# Reading a nanobody interface, swap by swap

The surface this nanobody covers joins a helix, carrying both charged and aromatic side chains, to several loops, including the target's N-terminal stretch. The target is a bacterial type IV restriction endonuclease Mrr domain-containing protein, possibly just one domain of it.

Target: MRIPMLTENDVIKFVCKQLEKEGFEISQQLNTSQVGIDIIAQSKSGSQCYVEAKGATSSKFWSSRFEKGFSKSQVKTHIGVALVAAFKVKDTYPEHESIIAIPNNDSHRQMVQSMRGPIKASGIKVWLISNDGRVDKFI

Starting nanobody: QVQLVESGGGLVQAGGSLRLSCAASGSSSPFFLMGWYRQAPGKQRELVAAISISEDTYYADSVKGRFTLSRDNAKNTVYLQMNSLKPEDTAVYYCNVYSTEQYWGQGTQVTVSS

Here is the predicted structure of the unmutated complex.
Amino acid sequence: MRIPMLTENDVIKFVCKQLEKEGFEISQQLNTSQVGIDIIAQSKSGSQCYVEAKGATSSKFWSSRFEKGFSKSQVKTHIGVALVAAFKVKDTYPEHESIIAIPNNDSHRQMVQSMRGPIKASGIKVWLISNDGRVDKFI
Amino acid sequence: QVQLVESGGGLVQAGGSLRLSCAASGSSSPFFLMGWYRQAPGKQRELVAAISISEDTYYADSVKGRFTLSRDNAKNTVYLQMNSLKPEDTAVYYCNVYSTEQYWGQGTQVTVSS
Repeated sequence: MRIPMLTENDVIKFVCKQLEKEGFEISQQLNTSQVGIDIIAQSKSGSQCYVEAKGATSSKFWSSRFEKGFSKSQVKTHIGVALVAAFKVKDTYPEHESIIAIPNNDSHRQMVQSMRGPIKASGIKVWLISNDGRVDKFI
Repeated sequence: QVQLVESGGGLVQAGGSLRLSCAASGSSSPFFLMGWYRQAPGKQRELVAAISISEDTYYADSVKGRFTLSRDNAKNTVYLQMNSLKPEDTAVYYCNVYSTEQYWGQGTQVTVSS
């Protein structure tokens, strides 16, 4: 059996669970068919997190028709779109957290690592999400 | 360590229903994937139904419309409601869960008599 990969909806679900564990209340959680910021969460202190999520695959991954994960070119495009969203969040809400959540795999990790300095300097956070739901706050 | 406890198998007449349960212990996190496989005598083990953490579901064509899969993340438990059972559903049913590793139950026998 091939190693199962997270869809965007799976990443969103794990991120929401992590935010709740950290004491945030989820005020918005969108699926892939909805337009807008994937996750908005608020702490009791009024701090807000805005999260843009990307998956490792668009395919259902437990059937005999399971498709492979995204190519390096697709990962680059998805992270590019996520960065645009994350920058807009920083422009609109400079005092709140802007987070990109992506799967914890080599292709996603390497792509954001190649831009670590500029991403960190802009105040954007990057979370890596594992299949067991662990969150690595990578940037 | 992860342990899977399966229940709900048995003997039933064609057209009847059974509900399988599989409770996972030894993990504080919900599993990414939970589901059921089955293996009939002389056949390869096949995926019957699976459900992800985001509750996306898969059903084999042979069971669509008759079987319903659900999960309770608070109890780390997956359920398979099997309705309109047929003799060809006779098999050992195995609970399967996945996070970073794959875990299997010992199997529970389902026998559907005509």

All structures and binding effects here are computed estimates, still to be confirmed by experiment. Numbering runs sequentially along each chain and follows no antibody scheme. Every swap is in the binder, and each trial builds on the incumbent, the best design so far.

## 1. Positions 53 and 54

Q: What do I53→V and S54→G, both in CDR2, do to the starting design?

A: They bring a predicted gain and are carried forward. The smaller V53 still rests against target D10, K13 and F14. G54 loses serine's contact with target N9 but hydrogen-bonds to D10 through its backbone. Binder D56 adds hydrogen bonds to target T7 and N9, which may outweigh its approach to the similarly charged D10.

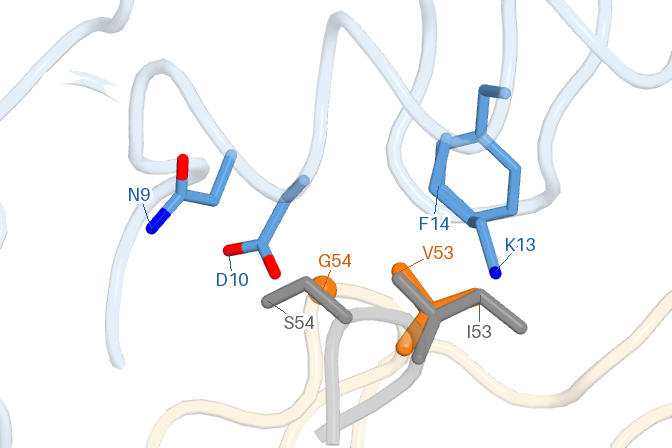
I53→V and S54→G beside target N9, D10, K13 and F14, with old side chains gray, new ones orange and target residues blue. Only one of the repeated predictions is pictured each time, with dashes for its possible hydrogen bonds; only those that persist from model to model count as bonds in the text.

## 2. Positions 54, 98 and 100

Q: How about G54→S, with Y98→W and T100→S in CDR3?

A: This scores above the incumbent and replaces it. S54 regains target N9 and hydrogen-bonds to D10, while binder D56 loses its new bonds and its closeness to D10. Y98 touches target I3, whereas the broader W98 reaches M1 and P4; S100 keeps threonine's contact with D132. Binder F32 adds target F14 and binder A50 regains W62, so better nonpolar packing may contribute.

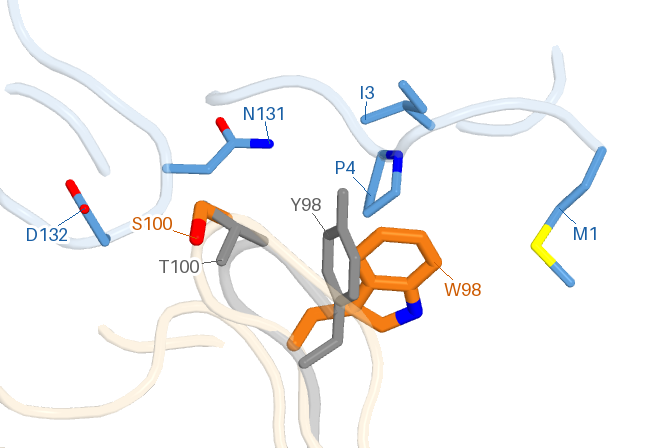
Y98→W and T100→S with target M1, I3, P4 and D132.

## 3. Positions 33, 52 and 56

Q: What follows from L33→I in CDR1, plus S52→Y and D56→I in CDR2?

A: A large predicted loss follows, with no reliable placement of the binder. In the incumbent, L33 meets target P4 and W62, S52 hydrogen-bonds to D10, and D56 grazes K60 and W62. Tyrosine may be too long to replace serine's bond, though any of the three could be responsible.

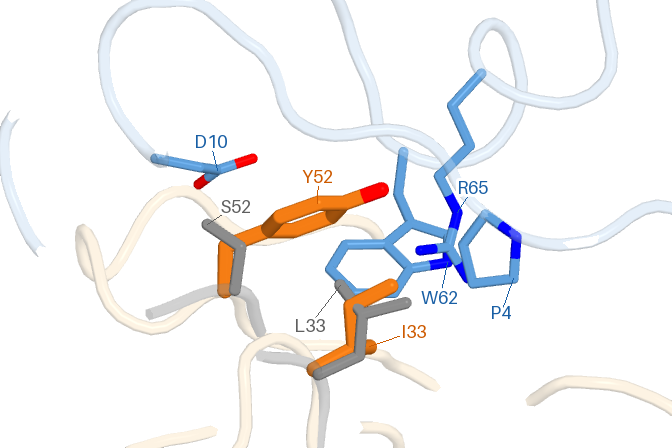
S52→Y and L33→I laid onto the earlier design's pose, near target P4, D10 and W62.

## 4. Positions 32, 100 and 102

Q: Where do F32→Y in CDR1 and S100→Y and Q102→V in CDR3 lead?

A: The variant scores far below the incumbent, and its docking is uncertain. F32 ordinarily nestles among target P4, M5, L6, D10, F14 and N131, where an added hydroxyl might not fit. Tyrosine also greatly enlarges S100, beside target D132, while Q102 only skims M1.

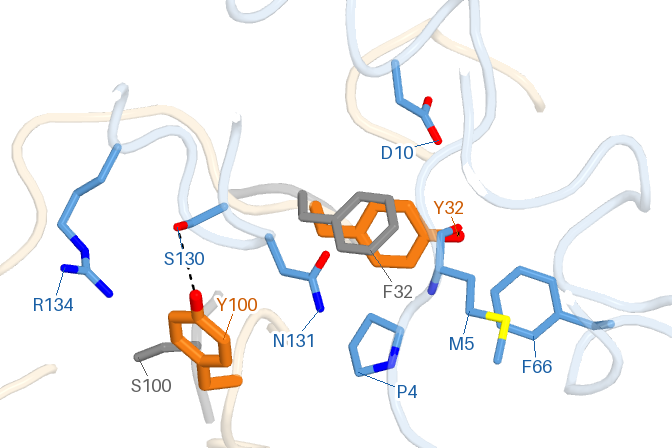
F32→Y and S100→Y with target P4, M5, D10 and N131.

## 5. Positions 29, 51 and 98

Q: What happens with S29→D in CDR1, I51→Y in CDR2 and W98→I?

A: The result is a predicted loss. D29 trades a faint contact with target D132 for a salt bridge to K21, and Y51 brushes W62 where isoleucine makes no lasting contact. I98 touches target P4 and F61 instead of M1 and P4, and binder L33 loses P4. Giving up the large ring may cost more than the bridge returns.

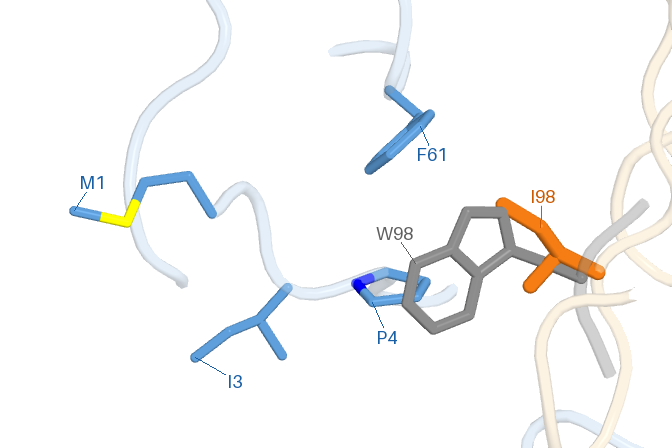
W98→I with target M1, I3, P4 and F61.

## 6. Positions 29, 33 and 51

Q: And S29→E together with L33→Y and I51→L?

A: These score below the incumbent. E29 forms a salt bridge with target K21, as binder E55 does with K13. Y33 adds target F61 to P4 and W62, while position 51 stays clear of the target. Binder F32 loses target F14, a possible cost, but the contacts otherwise explain little.

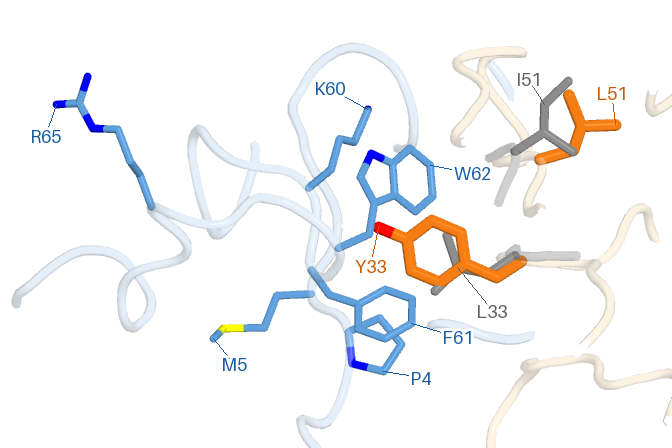
L33→Y and I51→L with target P4, F61 and W62.

## 7. Positions 50, 51 and 53

Q: How does CDR2 respond to A50→Y, I51→L and V53→N?

A: With a large predicted loss. Y50 meets target W62, as alanine does, and L51 remains uninvolved. N53 keeps target F14 but loses D10 and K13. A polar amide probably covers this helix face less well than valine, although the extra bulk at 50 could also matter.

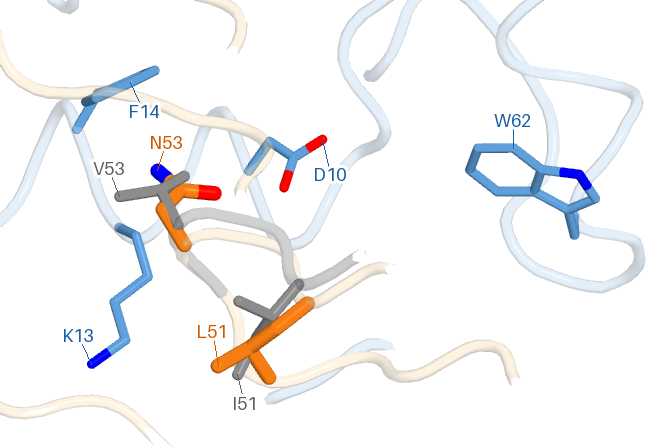
V53→N and I51→L with target D10, K13, F14 and W62.

## 8. Positions 28 and 33

Q: What comes of S28→W and L33→M, both in CDR1?

A: The pair scores below the incumbent. S28 has no regular partner, and tryptophan only grazes target K17. M33 keeps target W62 but exchanges P4 for F61, so the flexible chain may fill this space less snugly than leucine.

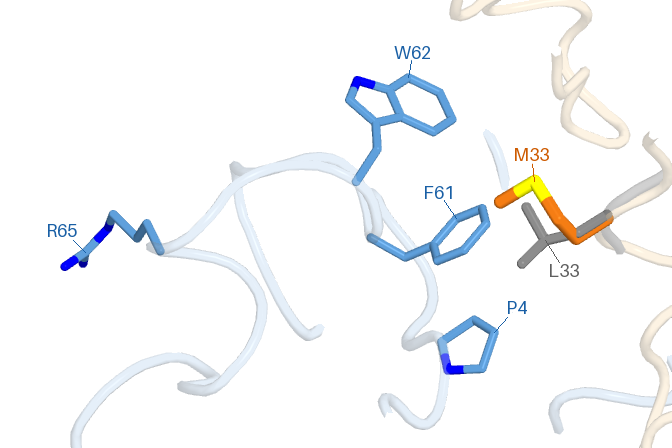
L33→M with target P4, F61 and W62.

## 9. Positions 28, 56 and 100

Q: What is the effect of S28→R, D56→N and S100→G?

A: A predicted loss. R28 lies against target R134, bringing two positive charges together. N56 sits more firmly on target W62 than aspartate does, but binder L33 and A50 both lose that ring. G100 has only a faint contact with target D132, and binder S99 loses it. Repulsion and lost packing are both plausible costs.

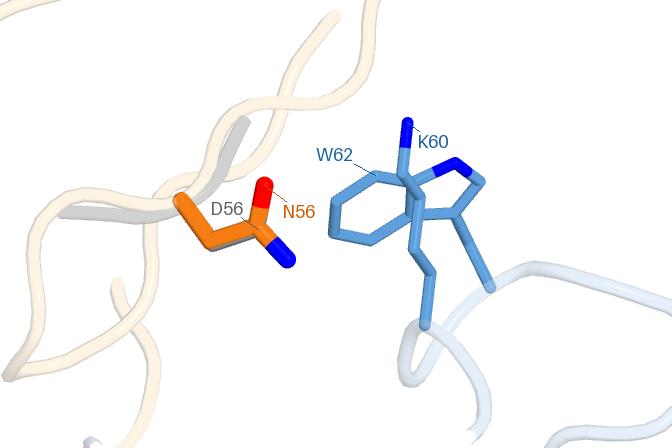
D56→N with target K60 and W62.

## 10. Positions 29, 30 and 100

Q: How do S29→F and P30→I in CDR1 fare alongside S100→G?

A: They score far below the incumbent. F29 merely skims target K17 and D132, while I30 keeps proline's contact with K17. G100 again loosens from target D132, and binder L33 loses W62. Removing proline and adding glycine may leave two loops less well ordered.

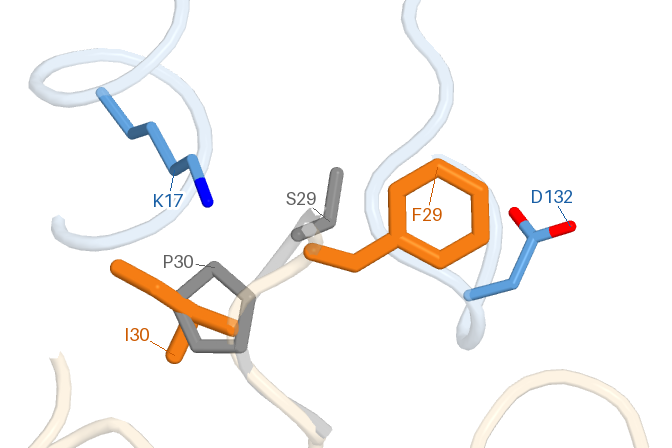
P30→I and S29→F with target K17 and D132.

## 11. Positions 30, 56 and 100

Q: What about P30→L, D56→E and S100→T?

A: Together they give a predicted loss. L30 adds target F14 to K17, and T100 retains D132. The longer E56 makes a salt bridge with target K60 and a hydrogen bond to N9, but also nears the negative D10. That repulsion, or the missing proline, may offset the added contacts.

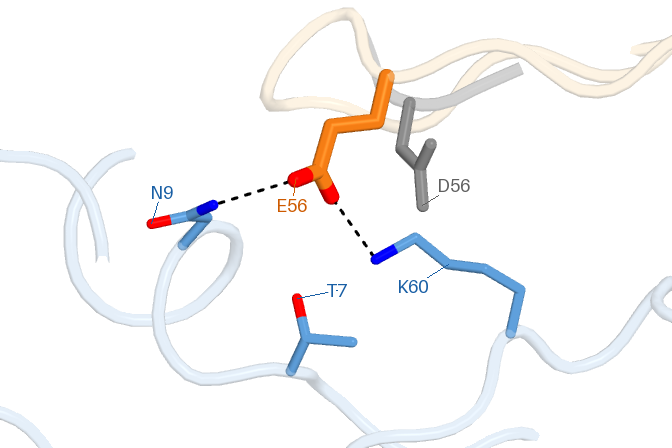
D56→E with target T7, N9 and K60.

## 12. Positions 29, 33 and 54

Q: Where does the design stand with S29→F, L33→V and S54→I?

A: It scores far below the incumbent, and no dependable binding arrangement emerges. Isoleucine lacks the hydroxyl that S54 can offer target D10, and valine has less reach than L33 toward P4 and W62. Either could matter, as could added bulk at the marginal position 29.

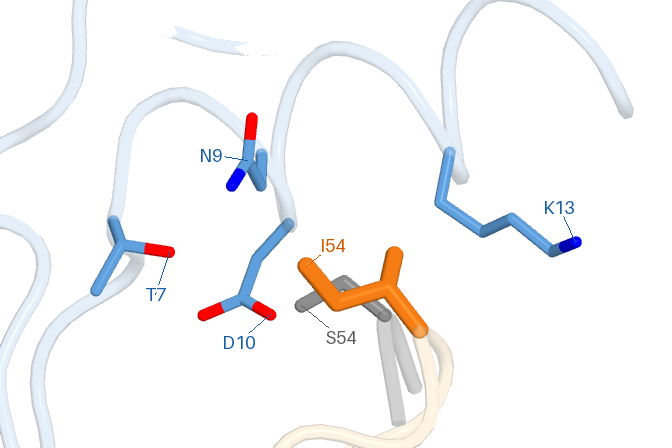
S54→I laid onto the earlier design's pose, near target N9, D10 and K13.

## 13. Positions 33, 53 and 100

Q: What do L33→F, V53→T and S100→G produce?

A: A large predicted loss, with the binder's position unresolved. Phenylalanine may crowd the space L33 occupies by target P4 and W62. Threonine puts a hydroxyl where V53 offers a methyl to the helix around target F14, and glycine removes the side chain beside D132. These effects cannot be separated.

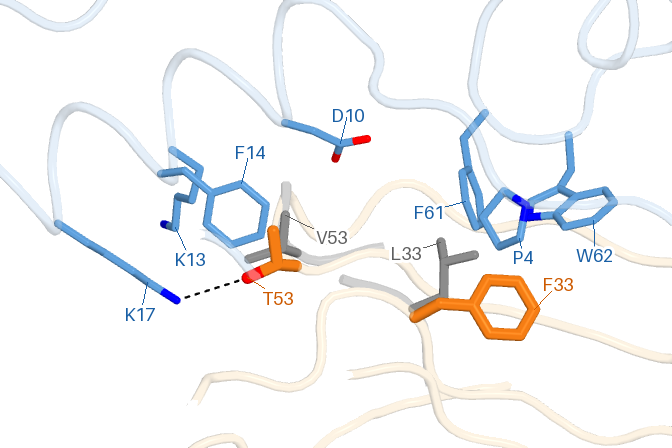
L33→F and V53→T with target P4, D10, K13, F14 and W62.

## 14. Positions 28, 50 and 56

Q: What results from S28→G, A50→G and D56→S?

A: A predicted gain results, making this the incumbent. Position 28 still has no partner, G50 eases off target W62, and S56 grazes K60 and W62 as aspartate does. Nearby, binder T57 gains a backbone hydrogen bond to target K60, and binder W98 picks up F61. Smaller residues may let that target loop settle closer, though no swap is tested alone.

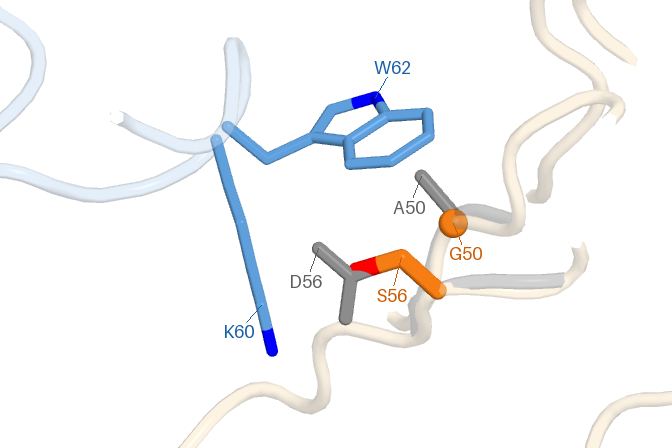
D56→S and A50→G with target K60 and W62.

## 15. Positions 33 and 54

Q: How does L33→M do when paired with S54→R?

A: The variant scores far below the incumbent and cannot be placed with confidence. L33 now spans target P4, F61 and W62, and S54 bonds to D10. Arginine could in principle pair with D10, but may be too long here or be repelled by target K13. Methionine, also part of trial 8's loss, may share the blame.

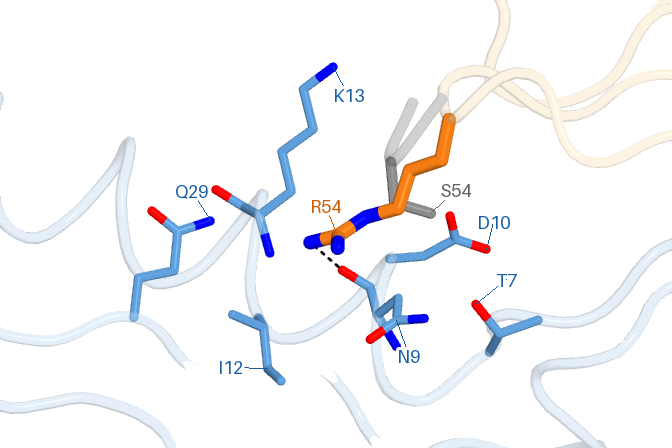
S54→R with target N9, D10 and K13.

## 16. Positions 29, 98 and 100

Q: What do S29→G, W98→L and S100→T bring?

A: They bring a large predicted loss. G29 gives up a faint contact with target D132, while T100 firms one up. L98 keeps target P4 but loses F61. Binder T57 loses its bond to target K60 and binder Y58 slips off S63, suggesting that tryptophan helps seat this loop.

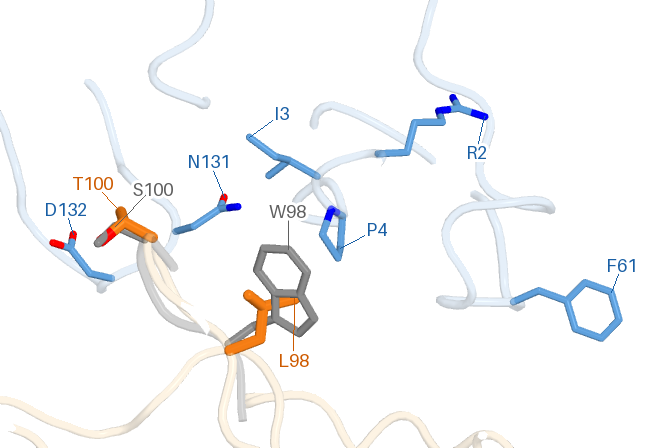
W98→L and S100→T with target P4, F61 and D132.

## 17. Positions 30, 54 and 99

Q: What happens after P30→I, S54→E and, in CDR3, S99→T?

A: The predicted loss is large, and the model offers no trustworthy complex. Glutamate replaces a hydrogen-bond partner of target D10 with a negative charge, a likely source of repulsion. P30, against target K17, and S99, against D132, change too, so the cause stays open.

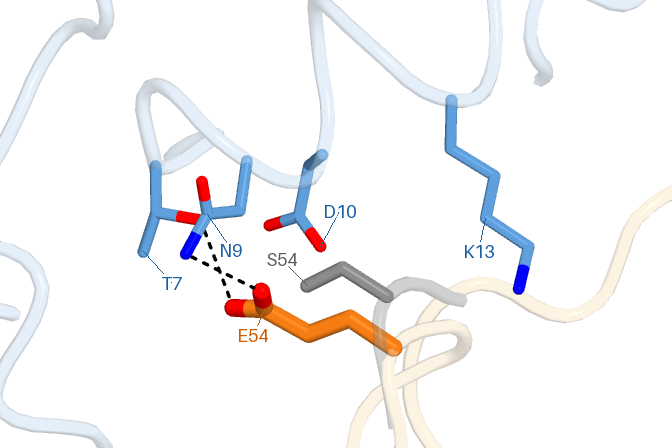
S54→E with target N9, D10 and K13.

## 18. Positions 51, 56 and 58

Q: How does CDR2 take I51→L, S56→L and Y58→L?

A: This design scores far below the incumbent. L51 grazes target W62 as before, L56 shifts from K60 and W62 toward S59 and R65, and L58 keeps W62 but loses S63. Binder L33 and W98 lose target F61, and T57's bond to K60 disappears. New contacts with target R65 and F66 suggest a rearranged, less favorable fit.

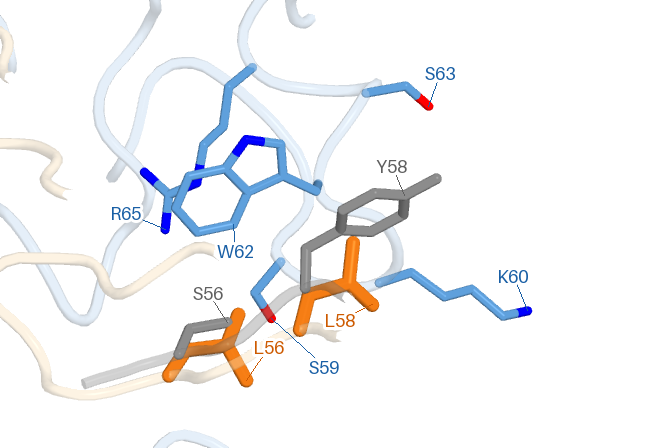
Y58→L and S56→L with target K60, W62, S63 and R65.

## What this target wants

The best design comes from trial 14. It carries S28→G, A50→G, I53→V, D56→S, Y98→W and T100→S, and scores far above the start with a confidently modelled interface.

Final nanobody: QVQLVESGGGLVQAGGSLRLSCAASGSGSPFFLMGWYRQAPGKQRELVAGISVSESTYYADSVKGRFTLSRDNAKNTVYLQMNSLKPEDTAVYYCNVWSSEQYWGQGTQVTVSS

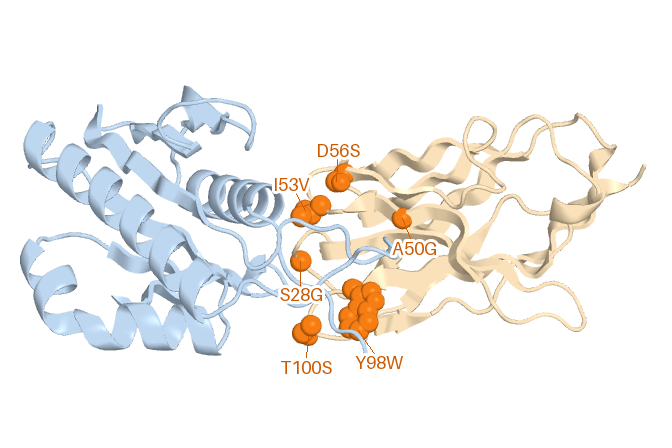
The final complex, with the target pale blue, the binder pale orange and side chains that differ from the start as orange spheres.

Since the swaps come in groups, advice on single positions is inference. The predictions favor a nonpolar center: binder F32 among target P4, M5, L6 and F14, L33 against P4, F61 and W62, and a large aromatic, W98, over P4 and F61. Framework L47 and CDR2 Y58 cover target W62.

Along the target helix, they favor binder P30 at K17, nonpolar V53 at K13 and F14, and small residues at 52 and 54 that hydrogen-bond to D10. Small residues at binder 50 and 56 accompany T57's backbone bond to target K60, and S99 rests on target D132.

The predictions argue against bulk or charge at binder 54, polar residues at 53, aliphatic replacements for W98, and replacing L33 or P30. Added salt bridges at the rim never come with a predicted gain; preserving the central fit appears to matter more.